# Nanobody mutations at an alpha/beta hydrolase interface

The target is an alpha/beta hydrolase from Cystobacterineae.

Target sequence: MKPHRAALPALLAVALATACASTPPVTRTSMDTATPTRTGAPANGLPYRLFVSGQASPQHAHRLVVWLHPTGSDGLTLVEPLADAFAAQGFALLTFPREHAEGWSGTDANRMMLGTLPEVARVPGVDAERPVLLGFSAGAQMALELWAARPEAFRALVLIAGAPRLSRGDEHTPPRTSAHARVPILSFIGEMDGSAPLWRTAREAWRTAGLRLDVREVPGQGHTWLLIRPHEQTALFQFLAELSPAP

Starting nanobody, numbered sequentially rather than by an antibody scheme: QVQLVETGGGLVQPGGSLRLSCTASGFSLSSYQMNWVRQAPGKGLEWLSLISDKGDFISYADSVKGRFTISRDNAKNTLYLQMNSLQPDDTAVYFCARANFFVLPNDDLDFDHWGQGTQVTVSS

Predicted complex (target, then binder):
């Protein structure tokens, strides 16, 4: 009896078409994450690694995602499983070596904005004009500080396990110029994360102030890397697909 | 209460030098990015220089690069601006300012605390 043959053509074709064709899943990258496309250490910047798909060109530039890793990270391992999905949607990935193992400082922000990003903006095939900031924990807090200071410099924020408390605002009172309001923010927070109540407050208060904030509470999760989960990955890439095209 | 007080302004001849001081109270300078800003007569605010909280990152506006030096003395909780080769165009009120986390050159100068300023006049 060959039940798997009759079921395999229909179920495997549907399952393979559903599983294989339904999304570009988090898989091994067409970007070689073991070998970055470019590294640099500008004198007034942060040392960096840049990953750009071979499909990117000056005529078809890939928009930039800036990865802001948590404390204790090697700056790559957590986002490596997402690299192919970023490339498939026309994003290049900017990462930083372990120099930030102790967290992100205002000096790091100055070096990123004055040294690193201007250098990356000259790389052929990369559109670094208004990057997306992707941050986890300490990196989410850095993304909020960068956005608060220079909202016009960024296309969007994606925050994982952050808190709506920053130097220029809190869960009740955001930064709220028209420039801040134009930057969409997607925030993933575990339901059991200590900052989840703060995000519930911010969801109401920041939206009342005119900000584009989407808070996604993740059931049963605490303070953790929520983008390991396929459901949250799908939400991320839907959010990115709805962003305005590169200028 | 956070306070910043500038001193050391005055009248100086073209080509001369001055050192401005900004004494902080109510907070530690070593915890904040500190900045110098000036306002010439009839003009807007011009950012001049920053020094990071750890002192390991310093930046200058092109108009003063090579002539001005920012520094600080954490033991005295005092920020300095050494100004050399002063010219009439340097005539302004000079302010020190504290960034809330960080500020970039040519930002809207959104500092959380400012000094009252000290007048520098460069004239023969």

All structures and outcomes here are computed predictions, not experimental measurements.

## The CDR3 loop

Problem: The starting binder is the first parent. What do the CDR3 mutations L104H and D110Q do to it?

Solution: Predicted affinity decreases. Binder L104 lies against target M113, L114 and R150, while binder D110 only grazes target R168. The design has no reliable pose, so its contacts are unknown. Polar histidine may suit that largely greasy patch poorly, but the two mutations cannot be judged separately.

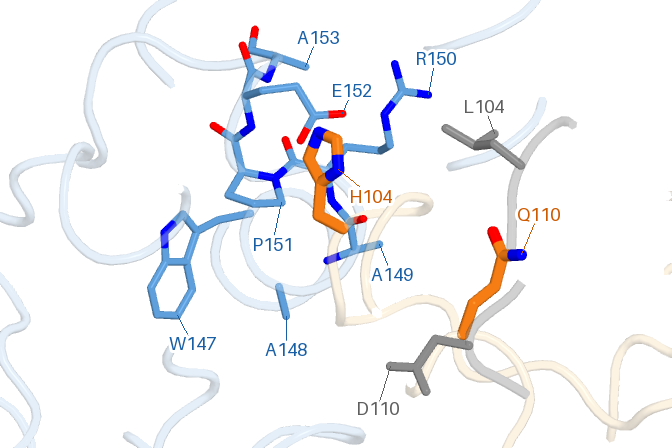
L104H and D110Q laid onto the parent's pose near target W147 to A153, with old side chains gray, new ones orange and target residues blue. Each close-up shows one of several predicted models, with close polar atoms joined by dashes; the discussion ignores those that don't recur across predictions.

Problem: How does enlarging a CDR3 ring with F101W affect the parent?

Solution: Predicted affinity is lower. Binder F101 nestles among target S105, G106, M142 and E145. The tryptophan design cannot be placed with confidence; perhaps its double ring fits this space less well.

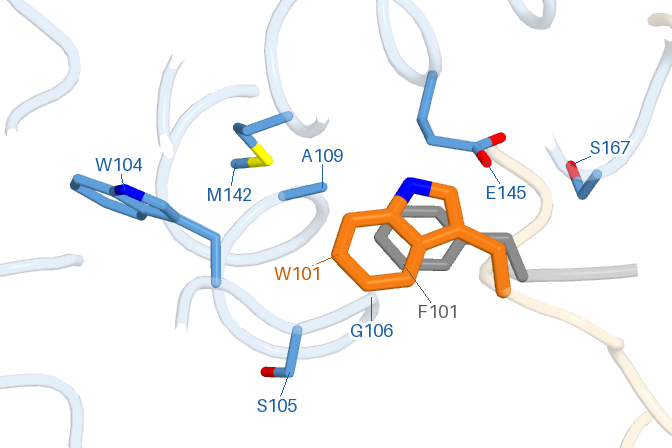
F101W among target W104, S105, G106, M142 and E145.

Problem: What follows from F102I, one position along?

Solution: It lowers predicted affinity. Binder F102 touches target helix residues G106, A109, L146 and A149 and makes a backbone hydrogen bond to target R168. The new contacts are uncertain, but a short, branched side chain probably covers this nonpolar surface less fully than a ring.

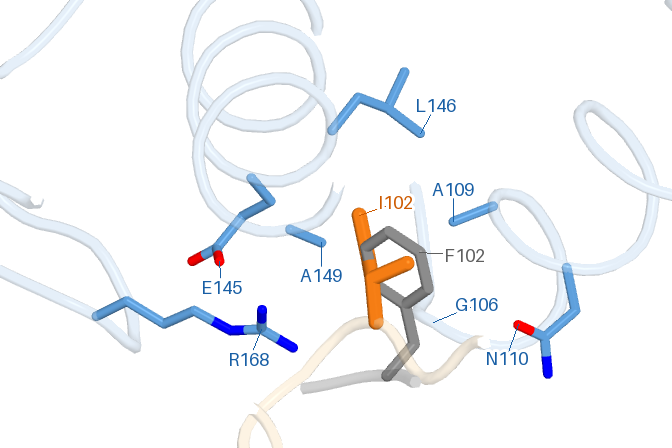
F102I laid onto the parent's pose beside target G106, A109, L146 and A149.

## The CDR2 ring and the polar positions of CDR3

Problem: A design combines F57I in CDR2 with N100D in CDR3. How does it fare?

Solution: Its predicted affinity is lower. Binder F57 spreads across target N44, T107, N110, R111 and L114, and binder N100 hydrogen-bonds to the backbone of target S167. No dependable pose emerges. The lost ring, the added negative charge or both could be responsible.

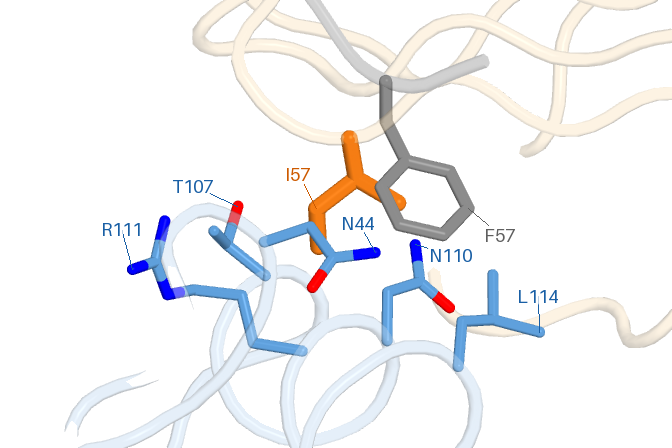
F57I beside target N44, T107, N110, R111 and L114.

Problem: What if F57V is paired with D107F in CDR3?

Solution: Predicted affinity decreases, and the starting binder remains the parent. Valine offers less surface than the F57 ring, and phenylalanine cannot keep the salt bridge from binder D107 to target R150. Either loss might matter, though the design's placement is unresolved.

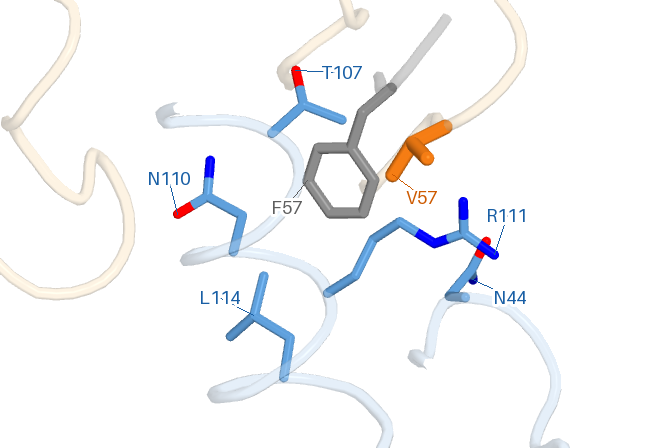
F57V beside target N44, T107, N110, R111 and L114.

Problem: What does a positive charge in CDR3, N100R, do?

Solution: Predicted affinity increases greatly, and this design becomes the parent. Binder R100 still rests against target S167, without asparagine's hydrogen bond. Elsewhere, binder P105 gains a backbone hydrogen bond to target R150, while binder D107 stops pressing against that residue. Target R168 gains a salt bridge from binder D108 and closer contact with binder D110. Arginine's own contact does not explain the gain, which may come from a resettling of the loop.

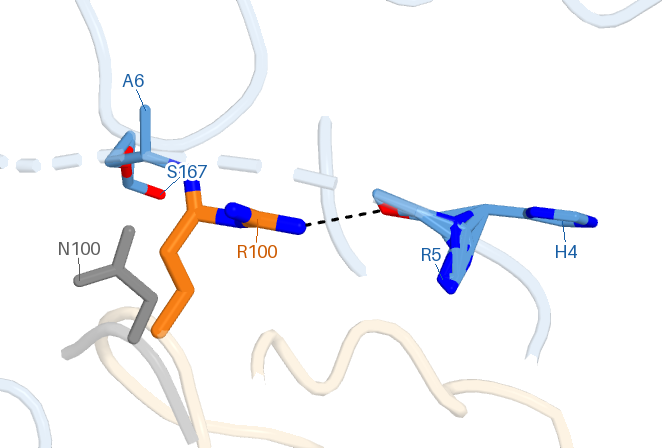
N100R near target H4, R5, A6 and S167, with the old binder laid onto the new pose.

Problem: With R100 in place, what is the effect of F57I alone?

Solution: Predicted affinity is far lower. Binder F57 spans target loop residue N44 and the helix face from T107 to L114, and with isoleucine no pose is trustworthy. Hydrophobicity alone seems insufficient here; a broad, flat shape probably matters too.

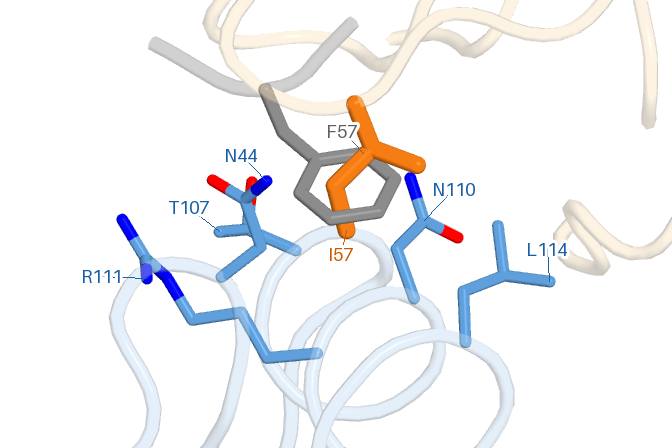
F57I with target N44, T107, N110, R111 and L114.

## The CDR3 stretch facing target R150

Problem: How do the adjacent mutations L104H and P105R change the N100R parent?

Solution: They sharply decrease predicted affinity. Binder L104 contacts target M113 and R150, while binder P105 touches target L114 and makes a backbone hydrogen bond to R150. The new arrangement is undetermined. Two nonpolar side chains are lost, and arginine may be repelled by target R150, but neither mutation can be singled out.

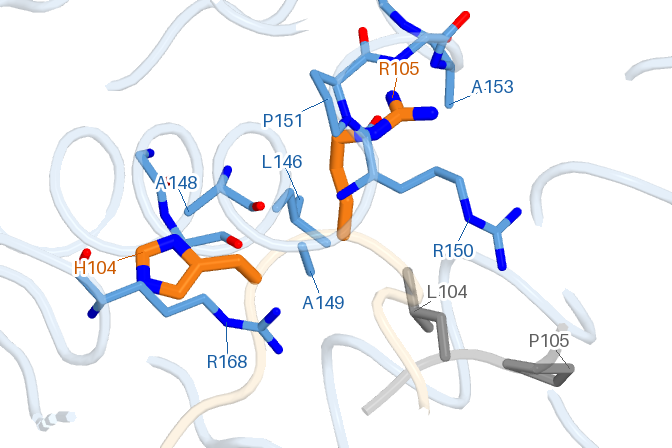
P105R and L104H laid onto the parent's pose near target L146, A149, R150 and E152.

Problem: How do the adjacent mutations N106G and D107T change the same parent?

Solution: Predicted affinity is higher, and both join R100 in the new parent. Binder N106 has no lasting target contact, and its glycine replacement only brushes target R150. Binder D107 sits near the like-charged target E152, whereas neutral threonine makes no persistent contact. Binder L104 gains contact with target N110 and A149, although binder D56 loses a salt bridge to target R111. Relief of repulsion or a more pliable backbone could explain the net gain.

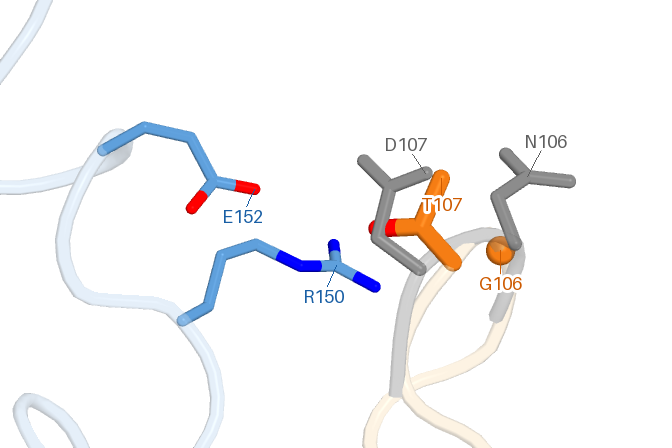
D107T and N106G near target R150 and E152.

## The side chains along the target helices

Problem: The parent now carries R100, G106 and T107. What happens with F57Y plus F102L?

Solution: A large decrease in predicted affinity follows. Binder F57 holds its usual site, and binder F102 reaches target G106, A109, M142, E145, L146 and A149 in this parent. Tyrosine adds a hydroxyl that needs room, and leucine gives up a ring. Without a credible pose or separate designs, their shares are unknown.

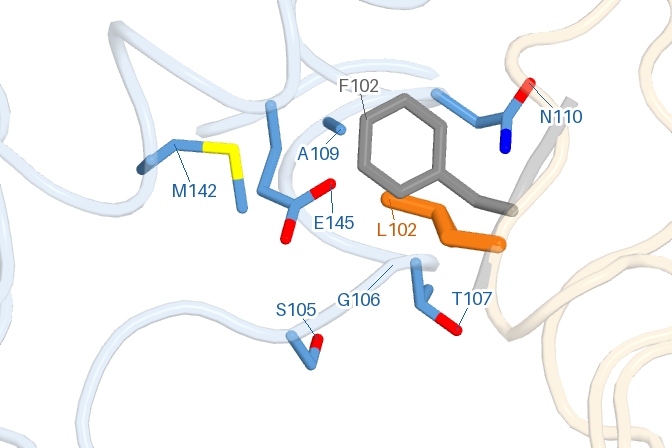
F102L laid onto the parent's pose near target G106, A109, M142 and E145.

Problem: Where does F57L combined with R100Y stand against the parent?

Solution: Its predicted affinity is much lower. The ring that covers target N44, T107, N110, R111 and L114 is gone, as is the arginine beside target S167. What replaces those contacts is unclear. Leucine may cover too little, tyrosine may unsettle CDR3, or both.

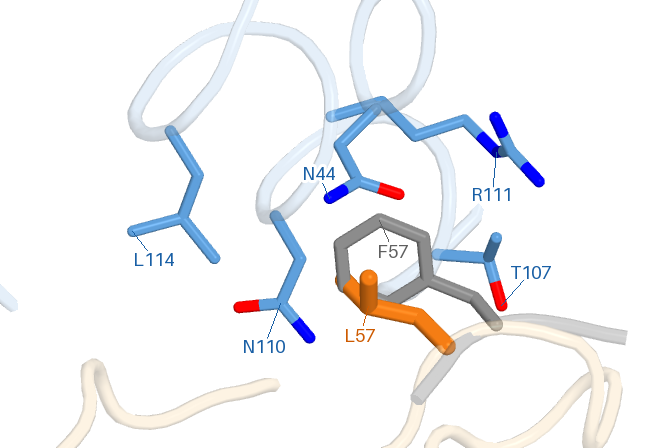
F57L beside target N44, T107, N110, R111 and L114.

Problem: What does L104P do within CDR3?

Solution: Predicted affinity decreases steeply. Binder L104 fits against target N110, M113, A149 and R150, with a backbone hydrogen bond to R150. The proline design finds no convincing pose. Proline has less reach, restricts the backbone and lacks an amide hydrogen, any of which could disturb this fit.

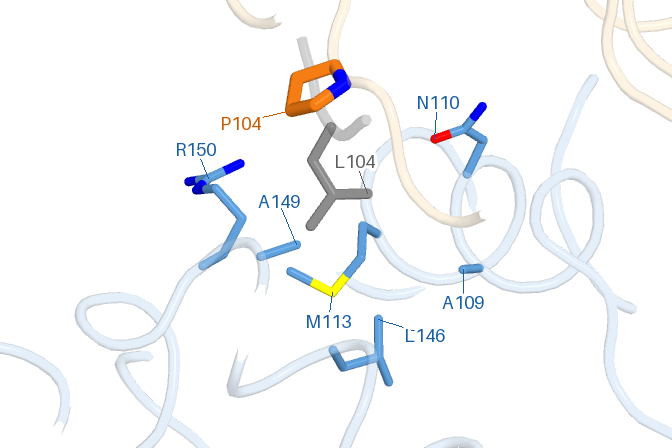
L104P among target N110, M113, A149 and R150.

Problem: How does the parent respond to F57K together with L104F?

Solution: Predicted affinity is far lower. Lysine puts a positive charge where binder F57 meets target R111, and phenylalanine adds bulk where binder L104 meets target M113 and A149. Repulsion and crowding are both plausible, but the modelled complex is too uncertain to show either.

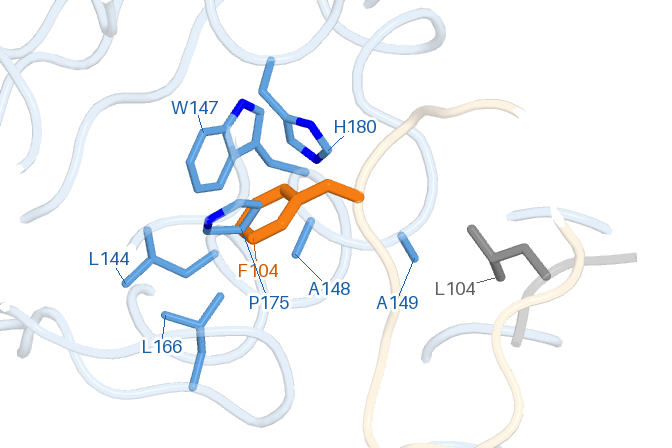
L104F laid onto the parent's pose near target L144, W147, A148 and A149.

Problem: What is the result of F101G in CDR3?

Solution: Predicted affinity decreases greatly. Glycine has no side chain to take over the ring's contacts with target S105, G106, M142 and E145, and the design cannot be positioned reliably. An unfilled space and a looser loop are likely costs.

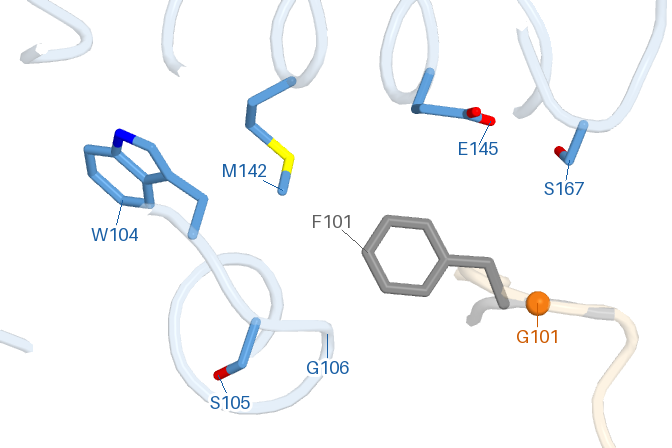
F101G among target S105, G106, M142 and E145.

Problem: And F101R at the same position?

Solution: Predicted affinity is much lower than the parent's. In place of the ring's contacts, binder R101 forms a salt bridge with target E145 and a hydrogen bond to the backbone of target W104. Binder Q33 also gains a hydrogen bond to target N110. However, binder F102 loses its backbone hydrogen bond to target R168, and binder L104 loses its packing against target N110. The new polar bonds apparently do not repay the loss of phenylalanine's fit.

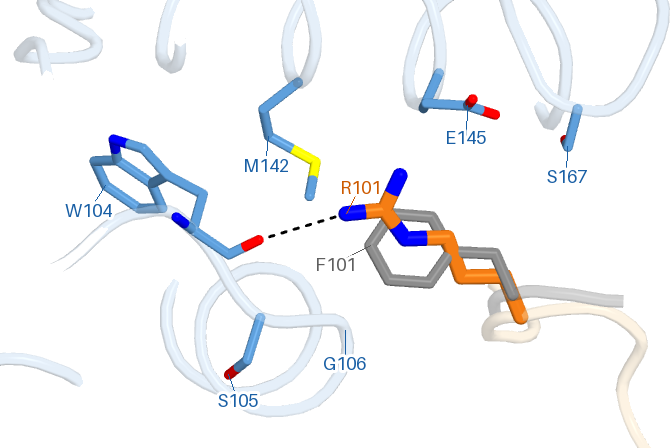
F101R among target W104, S105, M142 and E145.

Problem: What comes of S52H and F57E, both in CDR2?

Solution: The pair strongly decreases predicted affinity. Binder S52 only skims target T107, whereas binder F57 lies broadly along the same helix. The new contacts cannot be established. Glutamate probably replaces the ring poorly despite the nearby target R111, though the bulkier histidine may also contribute.

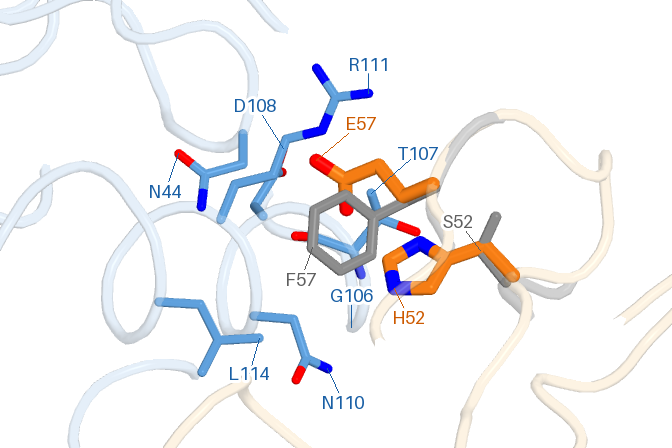
F57E and S52H laid onto the parent's pose near target N44, T107, D108 and R111.

## The whole interface

The best design carries N100R, N106G and D107T, and its predicted affinity is far higher than the starting binder's.

Final sequence: QVQLVETGGGLVQPGGSLRLSCTASGFSLSSYQMNWVRQAPGKGLEWLSLISDKGDFISYADSVKGRFTISRDNAKNTLYLQMNSLQPDDTAVYFCARARFFVLPGTDLDFDHWGQGTQVTVSS

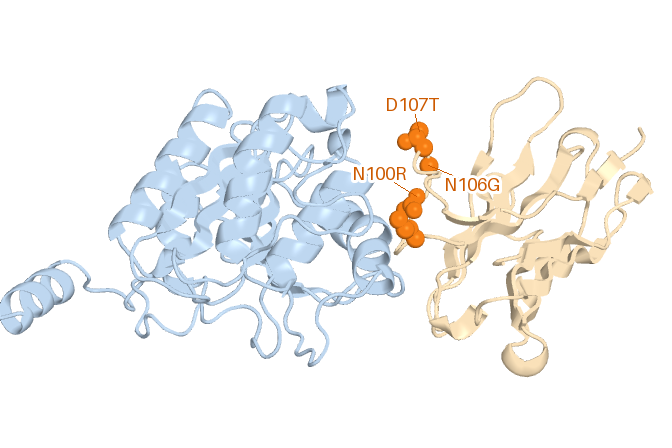
The whole final complex, with the target pale blue, the binder pale orange and side chains that differ from the start as orange spheres.

The predictions favor a hydrophobic core against the target helices: phenylalanine at binder positions 57, 101 and 102, leucine at 104 and, less certainly, proline at 105. Shape appears to matter, since every design that alters one of these has lower predicted affinity, although many alter two positions at once. Backbone hydrogen bonds surround this core, joining binder D56 to target R111, binder F102 to target R168, binder V103 to target N110, and binder L104 and P105 to target R150.

Around the core, the predictions favor arginine at binder position 100 and the small, neutral pair G106 and T107, with binder D108 and D110 forming salt bridges to target R168. They argue against resizing or charging the core side chains, against proline at 104 and, more tentatively, against a negative charge near target E152.